# Mutations in an antibody Fv against a PemK/MazF family toxin

The starting design is an antibody Fv that sits with both chains against the strands and nearby loops of a type II toxin-antitoxin system PemK/MazF family toxin from Actinomycetota. All structures and binding changes here are computational predictions, not experimental observations.

Target: MWGCAVPGAGPHPVVILTVNRIAEPLSAVTVVLVTGSKGPAATHVRIGPEAGVTKYPESYVNCTDLHTVDKPRLRRRLGRLAPAEMRKVESNLRGVLGL

Starting design: VH: EVQLVQSGAEVKKPGSSVKVSCKASGYTFTDDAMHWVRQAPGQGLEWIGYIDLYEDIIKYAQKFQGRVTLTSDKSTSTAYMELSSLRSEDTAVYYCARSLPVNPSMDVWGQGTTVTVSS VL: DIQMTQSPSSLSASVGDRVTITCRASEHVSYILSWYQQKPGKVPKLLIYNADFLEEGVPSRFSGSGSGTDFTLTISSLQPEDVATYYCQHIKKTPLTFGQGTRLEIK

Numbering runs sequentially along each chain. Heavy-chain Asp32 forms a salt bridge with target Arg75, heavy-chain Asp107 and light-chain Glu55 pair with target Arg76, and heavy-chain Glu55 pairs with target Lys55. CDR-H2 and CDR-H3 cover target Gly10 to Pro13, while the light chain lies along target Arg76 to Gly79. This is the first working design.

## Light-chain Lys92Arg

With light-chain Lys92Arg, predicted affinity is maintained. The CDR-L3 lysine only grazes target Thr54, and arginine finds no lasting contact, so this position seems to contribute little. The mutation is not kept.

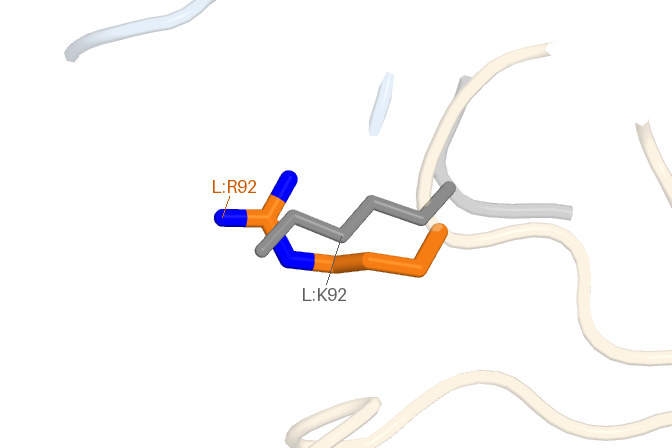
Light-chain Lys92Arg, with the old side chain gray and the new one orange; target residues, blue in close-ups, are too distant to appear. Dashes in these pictures mark polar contacts in a single prediction; the text counts only contacts that most of the models share.

## Heavy-chain Asp31Arg and light-chain Tyr31Phe

After heavy-chain Asp31Arg and light-chain Tyr31Phe, the modelled interface is plausibly less stable. The CDR-H1 aspartate lightly touches target Ala5, Pro11 and Arg75, and the CDR-L1 tyrosine rests on target Glu50. The mutant cannot be placed reliably. Positive charge near target Arg75 or loss of the tyrosine hydroxyl could be responsible, and both mutations are dropped.

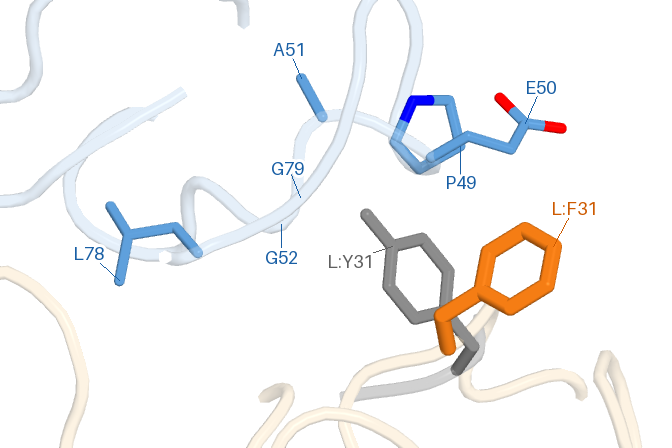
Light-chain Tyr31Phe with target Pro49 to Gly52, Leu78 and Gly79.

## Heavy-chain Tyr54Glu and Arg98Gly

Carrying heavy-chain Tyr54Glu and Arg98Gly, the Fv is predicted to bind more weakly than the working design. The CDR-H2 tyrosine lies against target Gly10 and Pro11, while the CDR-H3 arginine sits near the like charge of target Arg75. The new contacts are uncertain. Glutamate may cover the proline poorly, and glycine may loosen the loop. Neither is kept.

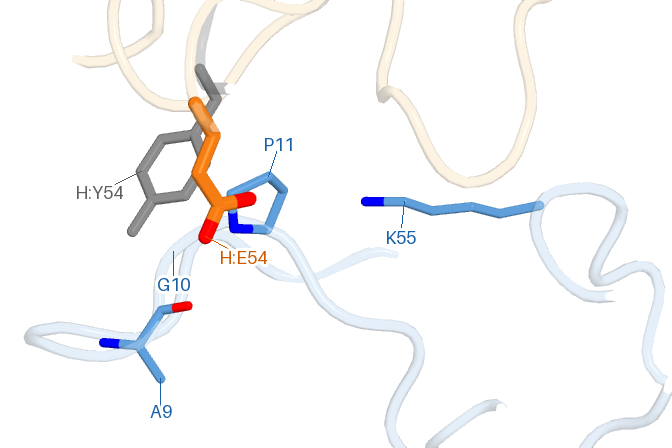
Heavy-chain Tyr54Glu with target Ala9, Gly10, Pro11 and Lys55.

## Heavy-chain Tyr54Leu and Arg98Trp

Against the working design, heavy-chain Tyr54Leu with Arg98Trp computes as negative for binding. No dependable binding geometry emerges. Leucine is hydrophobic but lacks the flat ring that covers target Gly10 and Pro11, and tryptophan may fit badly at the base of CDR-H3. Their effects cannot be separated, and the pair is discarded.

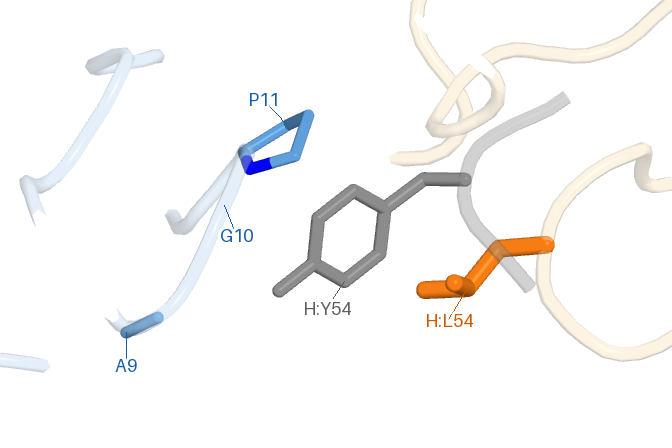
Heavy-chain Tyr54Leu with target Ala9, Gly10 and Pro11.

## Light-chain Tyr49Asn

When light-chain Tyr49Asn is applied, contact with the target is expected to weaken. This framework tyrosine lies against target Arg76 and Arg77 and hydrogen-bonds to the latter's backbone. The mutant's placement is unresolved, but asparagine is probably too short to do both jobs. Tyrosine stays.

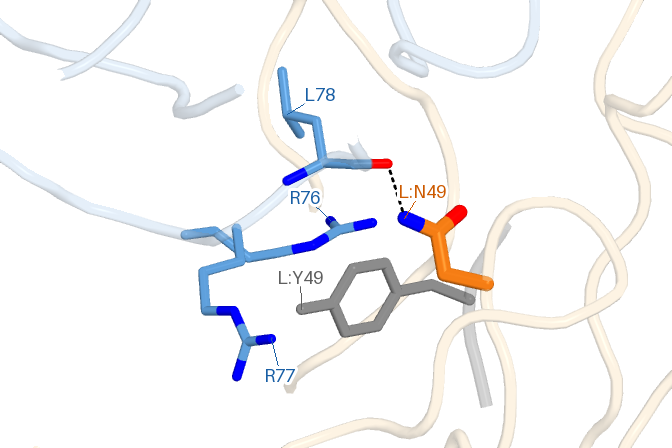
Light-chain Tyr49Asn with target Arg76, Arg77 and Leu78.

## Heavy-chain Asp32Glu

The Fv is changed by heavy-chain Asp32Glu, and predicted binding is impaired. The CDR-H1 aspartate forms a salt bridge with target Arg75. Glutamate keeps the charge but adds a methylene, which suggests that reach matters here, although there is no trustworthy structure to confirm it. Aspartate is retained.

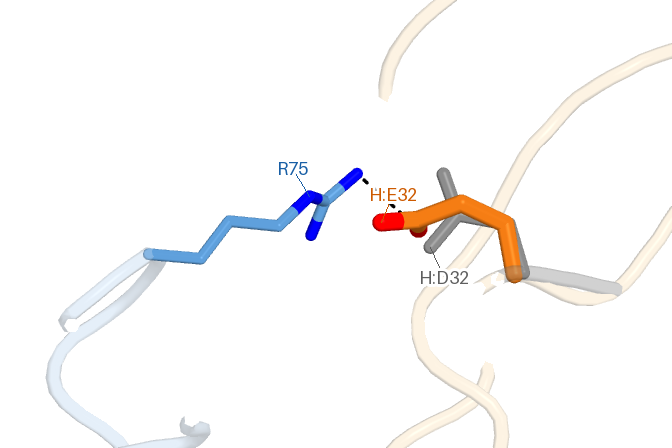
Heavy-chain Asp32Glu with target Arg75.

## Heavy-chain Arg98Asp

With heavy-chain Arg98Asp, predicted affinity worsens. Reversing the charge beside target Arg75 could in principle turn repulsion into attraction, so the contacts do not explain the result, and the mutant has no clear placement. The heavy-chain arginine may support the shape of CDR-H3, and it stays.

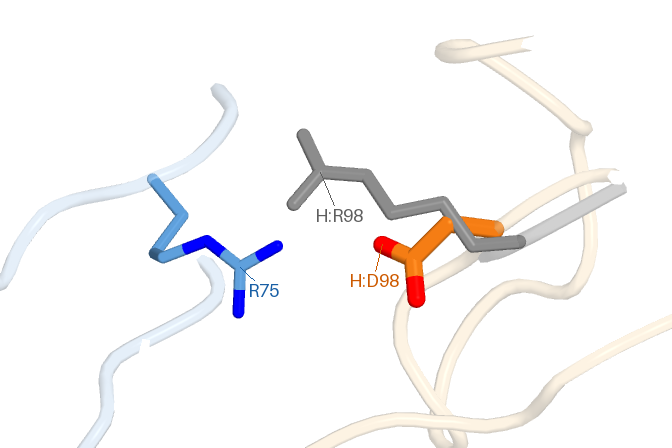
Heavy-chain Arg98Asp with target Arg75.

## Light-chain Tyr31Lys

After light-chain Tyr31Lys, the modelled interface is plausibly more stable. Tyrosine rests on target Glu50, whereas lysine only brushes it. Elsewhere, heavy-chain Tyr54 gains a hydrogen bond to the backbone of target Gly10. That bond may help, as may a loose attraction between lysine and the glutamate, though no salt bridge appears. This mutant becomes the working design.

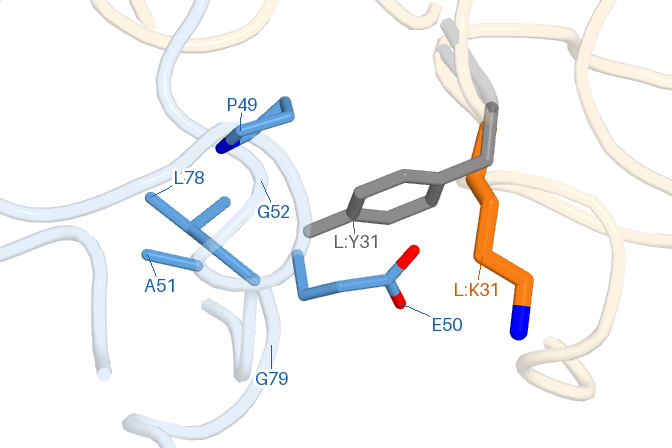
Light-chain Tyr31Lys with target Pro49 to Gly52, Leu78 and Gly79.

## Heavy-chain Pro101Asp

Carrying heavy-chain Pro101Asp, the Fv is predicted to bind more strongly than the working design. The CDR-H3 proline sits against target Pro11. Aspartate keeps that contact and also meets target Lys55, forming a salt bridge that is a likely source of the gain.

Nearby, heavy-chain Pro104 settles against target Thr54, and the hydrogen bond from heavy-chain Tyr54 moves along the target backbone from Gly10 to Ala9. The mutation is carried forward.

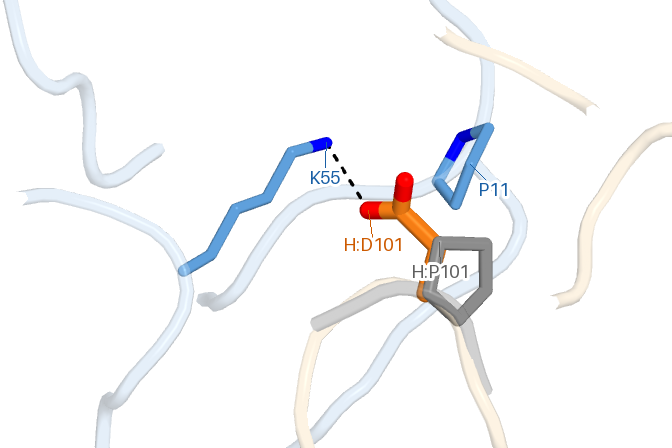
Heavy-chain Pro101Asp with target Pro11 and Lys55.

## Light-chain Ile32Ala and Phe53Leu

Against the working design, light-chain Ile32Ala with Phe53Leu computes as positive for binding. In CDR-L1, isoleucine contacts target Gly52 and Thr54, while alanine just skims the threonine. In CDR-L2, leucine keeps phenylalanine's contacts with target Arg77 and Leu78 but gives up Gly79.

Heavy-chain Val102 gains contact with target Pro11 and loses its backbone hydrogen bond to target Thr54, from which heavy-chain Pro104 also eases away. These losses make the gain hard to explain, though smaller side chains may let the Fv seat differently. Neither mutation can be credited alone, and both are kept.

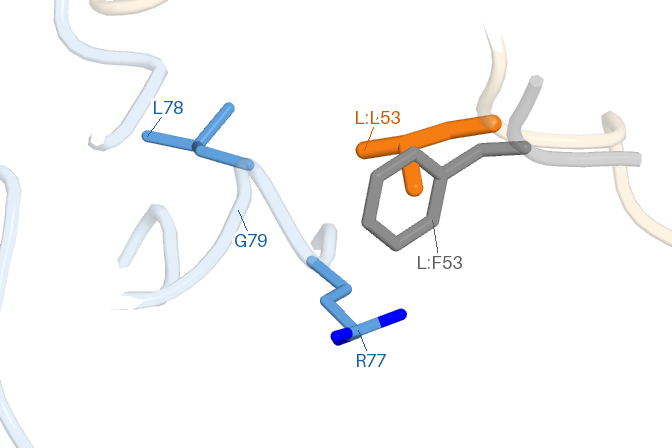
Light-chain Phe53Leu with target Arg77, Leu78 and Gly79.

## Light-chain Asn50His

When light-chain Asn50His is applied, contact with the target is expected to weaken sharply. The CDR-L2 asparagine hydrogen-bonds to the backbone of target Gly52 and Leu78. Histidine presses against both and against target Glu50, bonding to the Glu50 backbone instead.

Heavy-chain Glu55 gains packing against target Lys55, but heavy-chain Val102 loses target Pro11 and light-chain Leu53 loses target Leu78. The bulkier ring probably disrupts a close polar fit and shifts the surrounding interface. Asparagine stays.

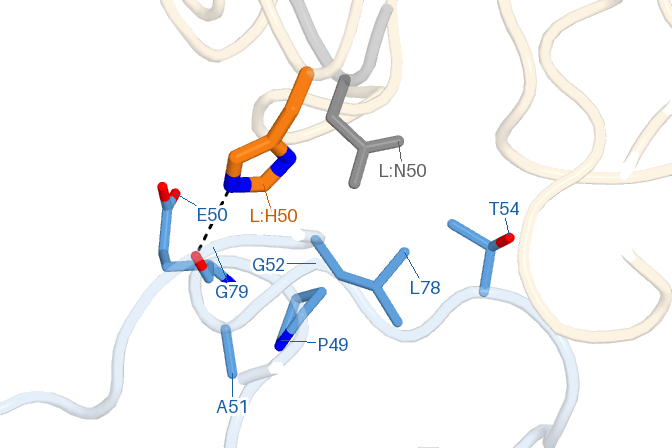
Light-chain Asn50His with target residues including Glu50, Gly52 and Leu78.

## Heavy-chain Pro104Leu

The Fv is changed by heavy-chain Pro104Leu, with no net effect on predicted binding. This CDR-H3 proline now makes only glancing contact with target Thr54, and leucine holds no consistent contact, so little seems to be at stake. The working design is unchanged.

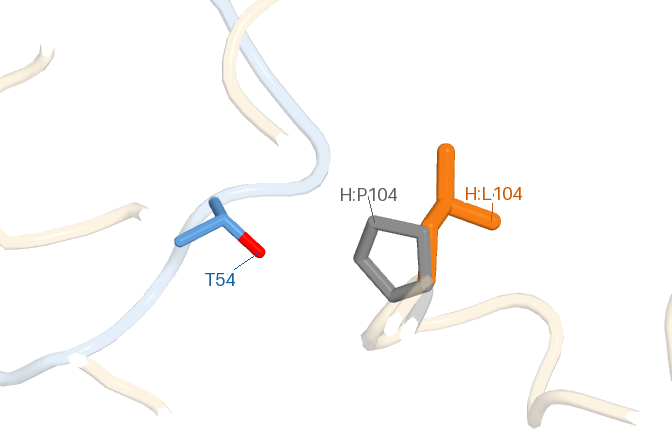
Heavy-chain Pro104Leu with target Thr54.

## Heavy-chain Arg98Phe and light-chain Tyr49Glu

With heavy-chain Arg98Phe and light-chain Tyr49Glu, predicted affinity worsens greatly. The mutant cannot be positioned with confidence. Glutamate complements the charge of target Arg76 and Arg77 but, like asparagine, lacks the ring that lies against them. Replacing the heavy-chain arginine near target Arg75 may add to the cost. Both mutations are dropped.

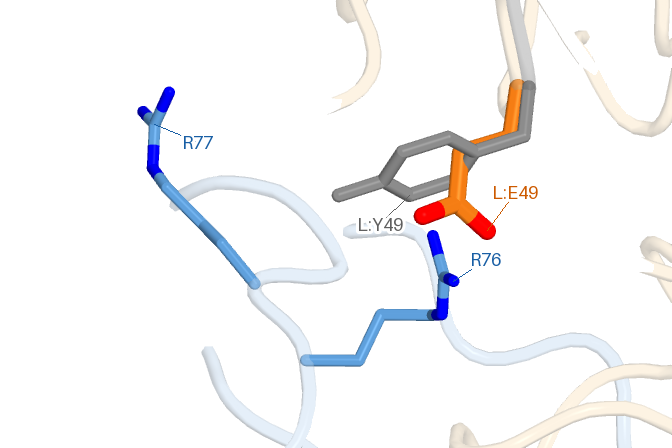
Light-chain Tyr49Glu laid onto the working design's pose, with target Arg76 and Arg77.

## Heavy-chain Arg98Pro and light-chain Asn50Tyr

After heavy-chain Arg98Pro and light-chain Asn50Tyr, the modelled interface is plausibly far less stable. Its geometry is uncertain. Proline may distort CDR-H3 near target Arg75, and tyrosine, like histidine, may be too large to bridge the backbone of target Gly52 and Leu78. Neither is kept.

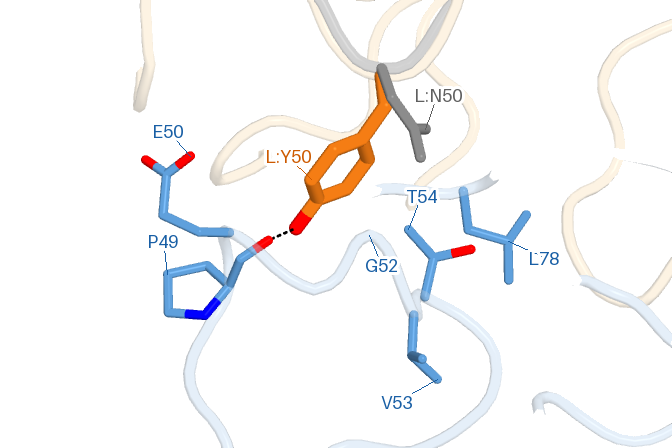
Light-chain Asn50Tyr with target residues including Glu50, Gly52, Thr54 and Leu78.

## Heavy-chain Asp32Ser and Leu100Ser

Carrying heavy-chain Asp32Ser and Leu100Ser, the Fv is predicted to bind much more weakly than the working design. Both original residues hold target Arg75, the aspartate by a salt bridge and the CDR-H3 leucine by packing. No reliable arrangement is found, but small, neutral serines presumably replace neither interaction. The pair is discarded.

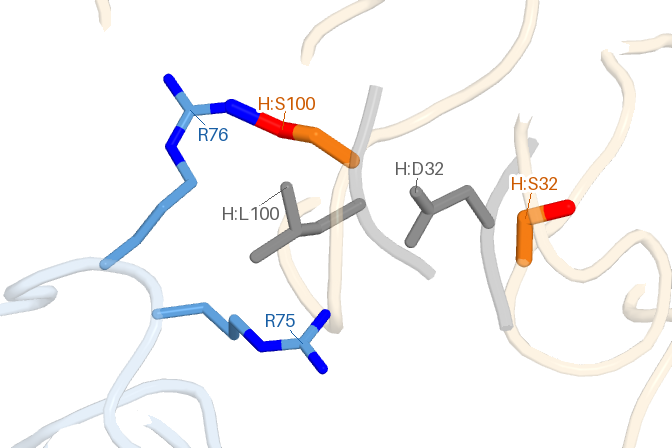
Heavy-chain Leu100Ser and Asp32Ser with target Arg75 and Arg76.

## The final design

The best design combines heavy-chain Pro101Asp with light-chain Tyr31Lys, Ile32Ala and Phe53Leu. It is predicted to bind far better than the starting design, with moderate confidence in the modelled interface.

Final design: VH: EVQLVQSGAEVKKPGSSVKVSCKASGYTFTDDAMHWVRQAPGQGLEWIGYIDLYEDIIKYAQKFQGRVTLTSDKSTSTAYMELSSLRSEDTAVYYCARSLDVNPSMDVWGQGTTVTVSS VL: DIQMTQSPSSLSASVGDRVTITCRASEHVSKALSWYQQKPGKVPKLLIYNADLLEEGVPSRFSGSGSGTDFTLTISSLQPEDVATYYCQHIKKTPLTFGQGTRLEIK

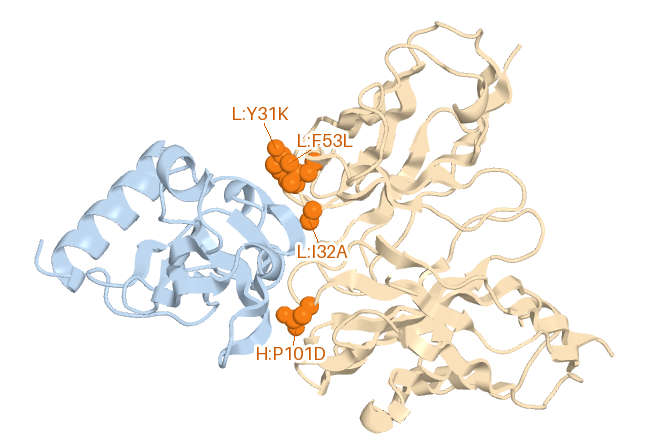
The final complex, with the target pale blue, the Fv pale orange and side chains that differ from the start as orange spheres.

## What this target wants from a binder

The predictions favor acidic side chains facing the target's basic ones: heavy-chain Asp32 at target Arg75, heavy-chain Asp107 and light-chain Glu55 at target Arg76, and heavy-chain Glu55 and Asp101 at target Lys55.

Around these, they favor aromatic and aliphatic packing. Heavy-chain Tyr54 and Val102 cover target Gly10 to Pro13, heavy-chain Leu100 meets target Arg75, and light-chain Tyr49 and Leu53 cover target Arg76 to Leu78. Small, polar light-chain Asn50 bonds to the target backbone. On the light chain, lysine is preferred to tyrosine at position 31, and Ala32 and Leu53 are favored as a pair.

The predictions argue against lengthening heavy-chain Asp32, removing the ring of light-chain Tyr49 or putting a ring at light-chain position 50. They also favor keeping heavy-chain Arg98 despite the nearby like charge: every mutant replacing it fares worse, although only Arg98Asp tests that position alone.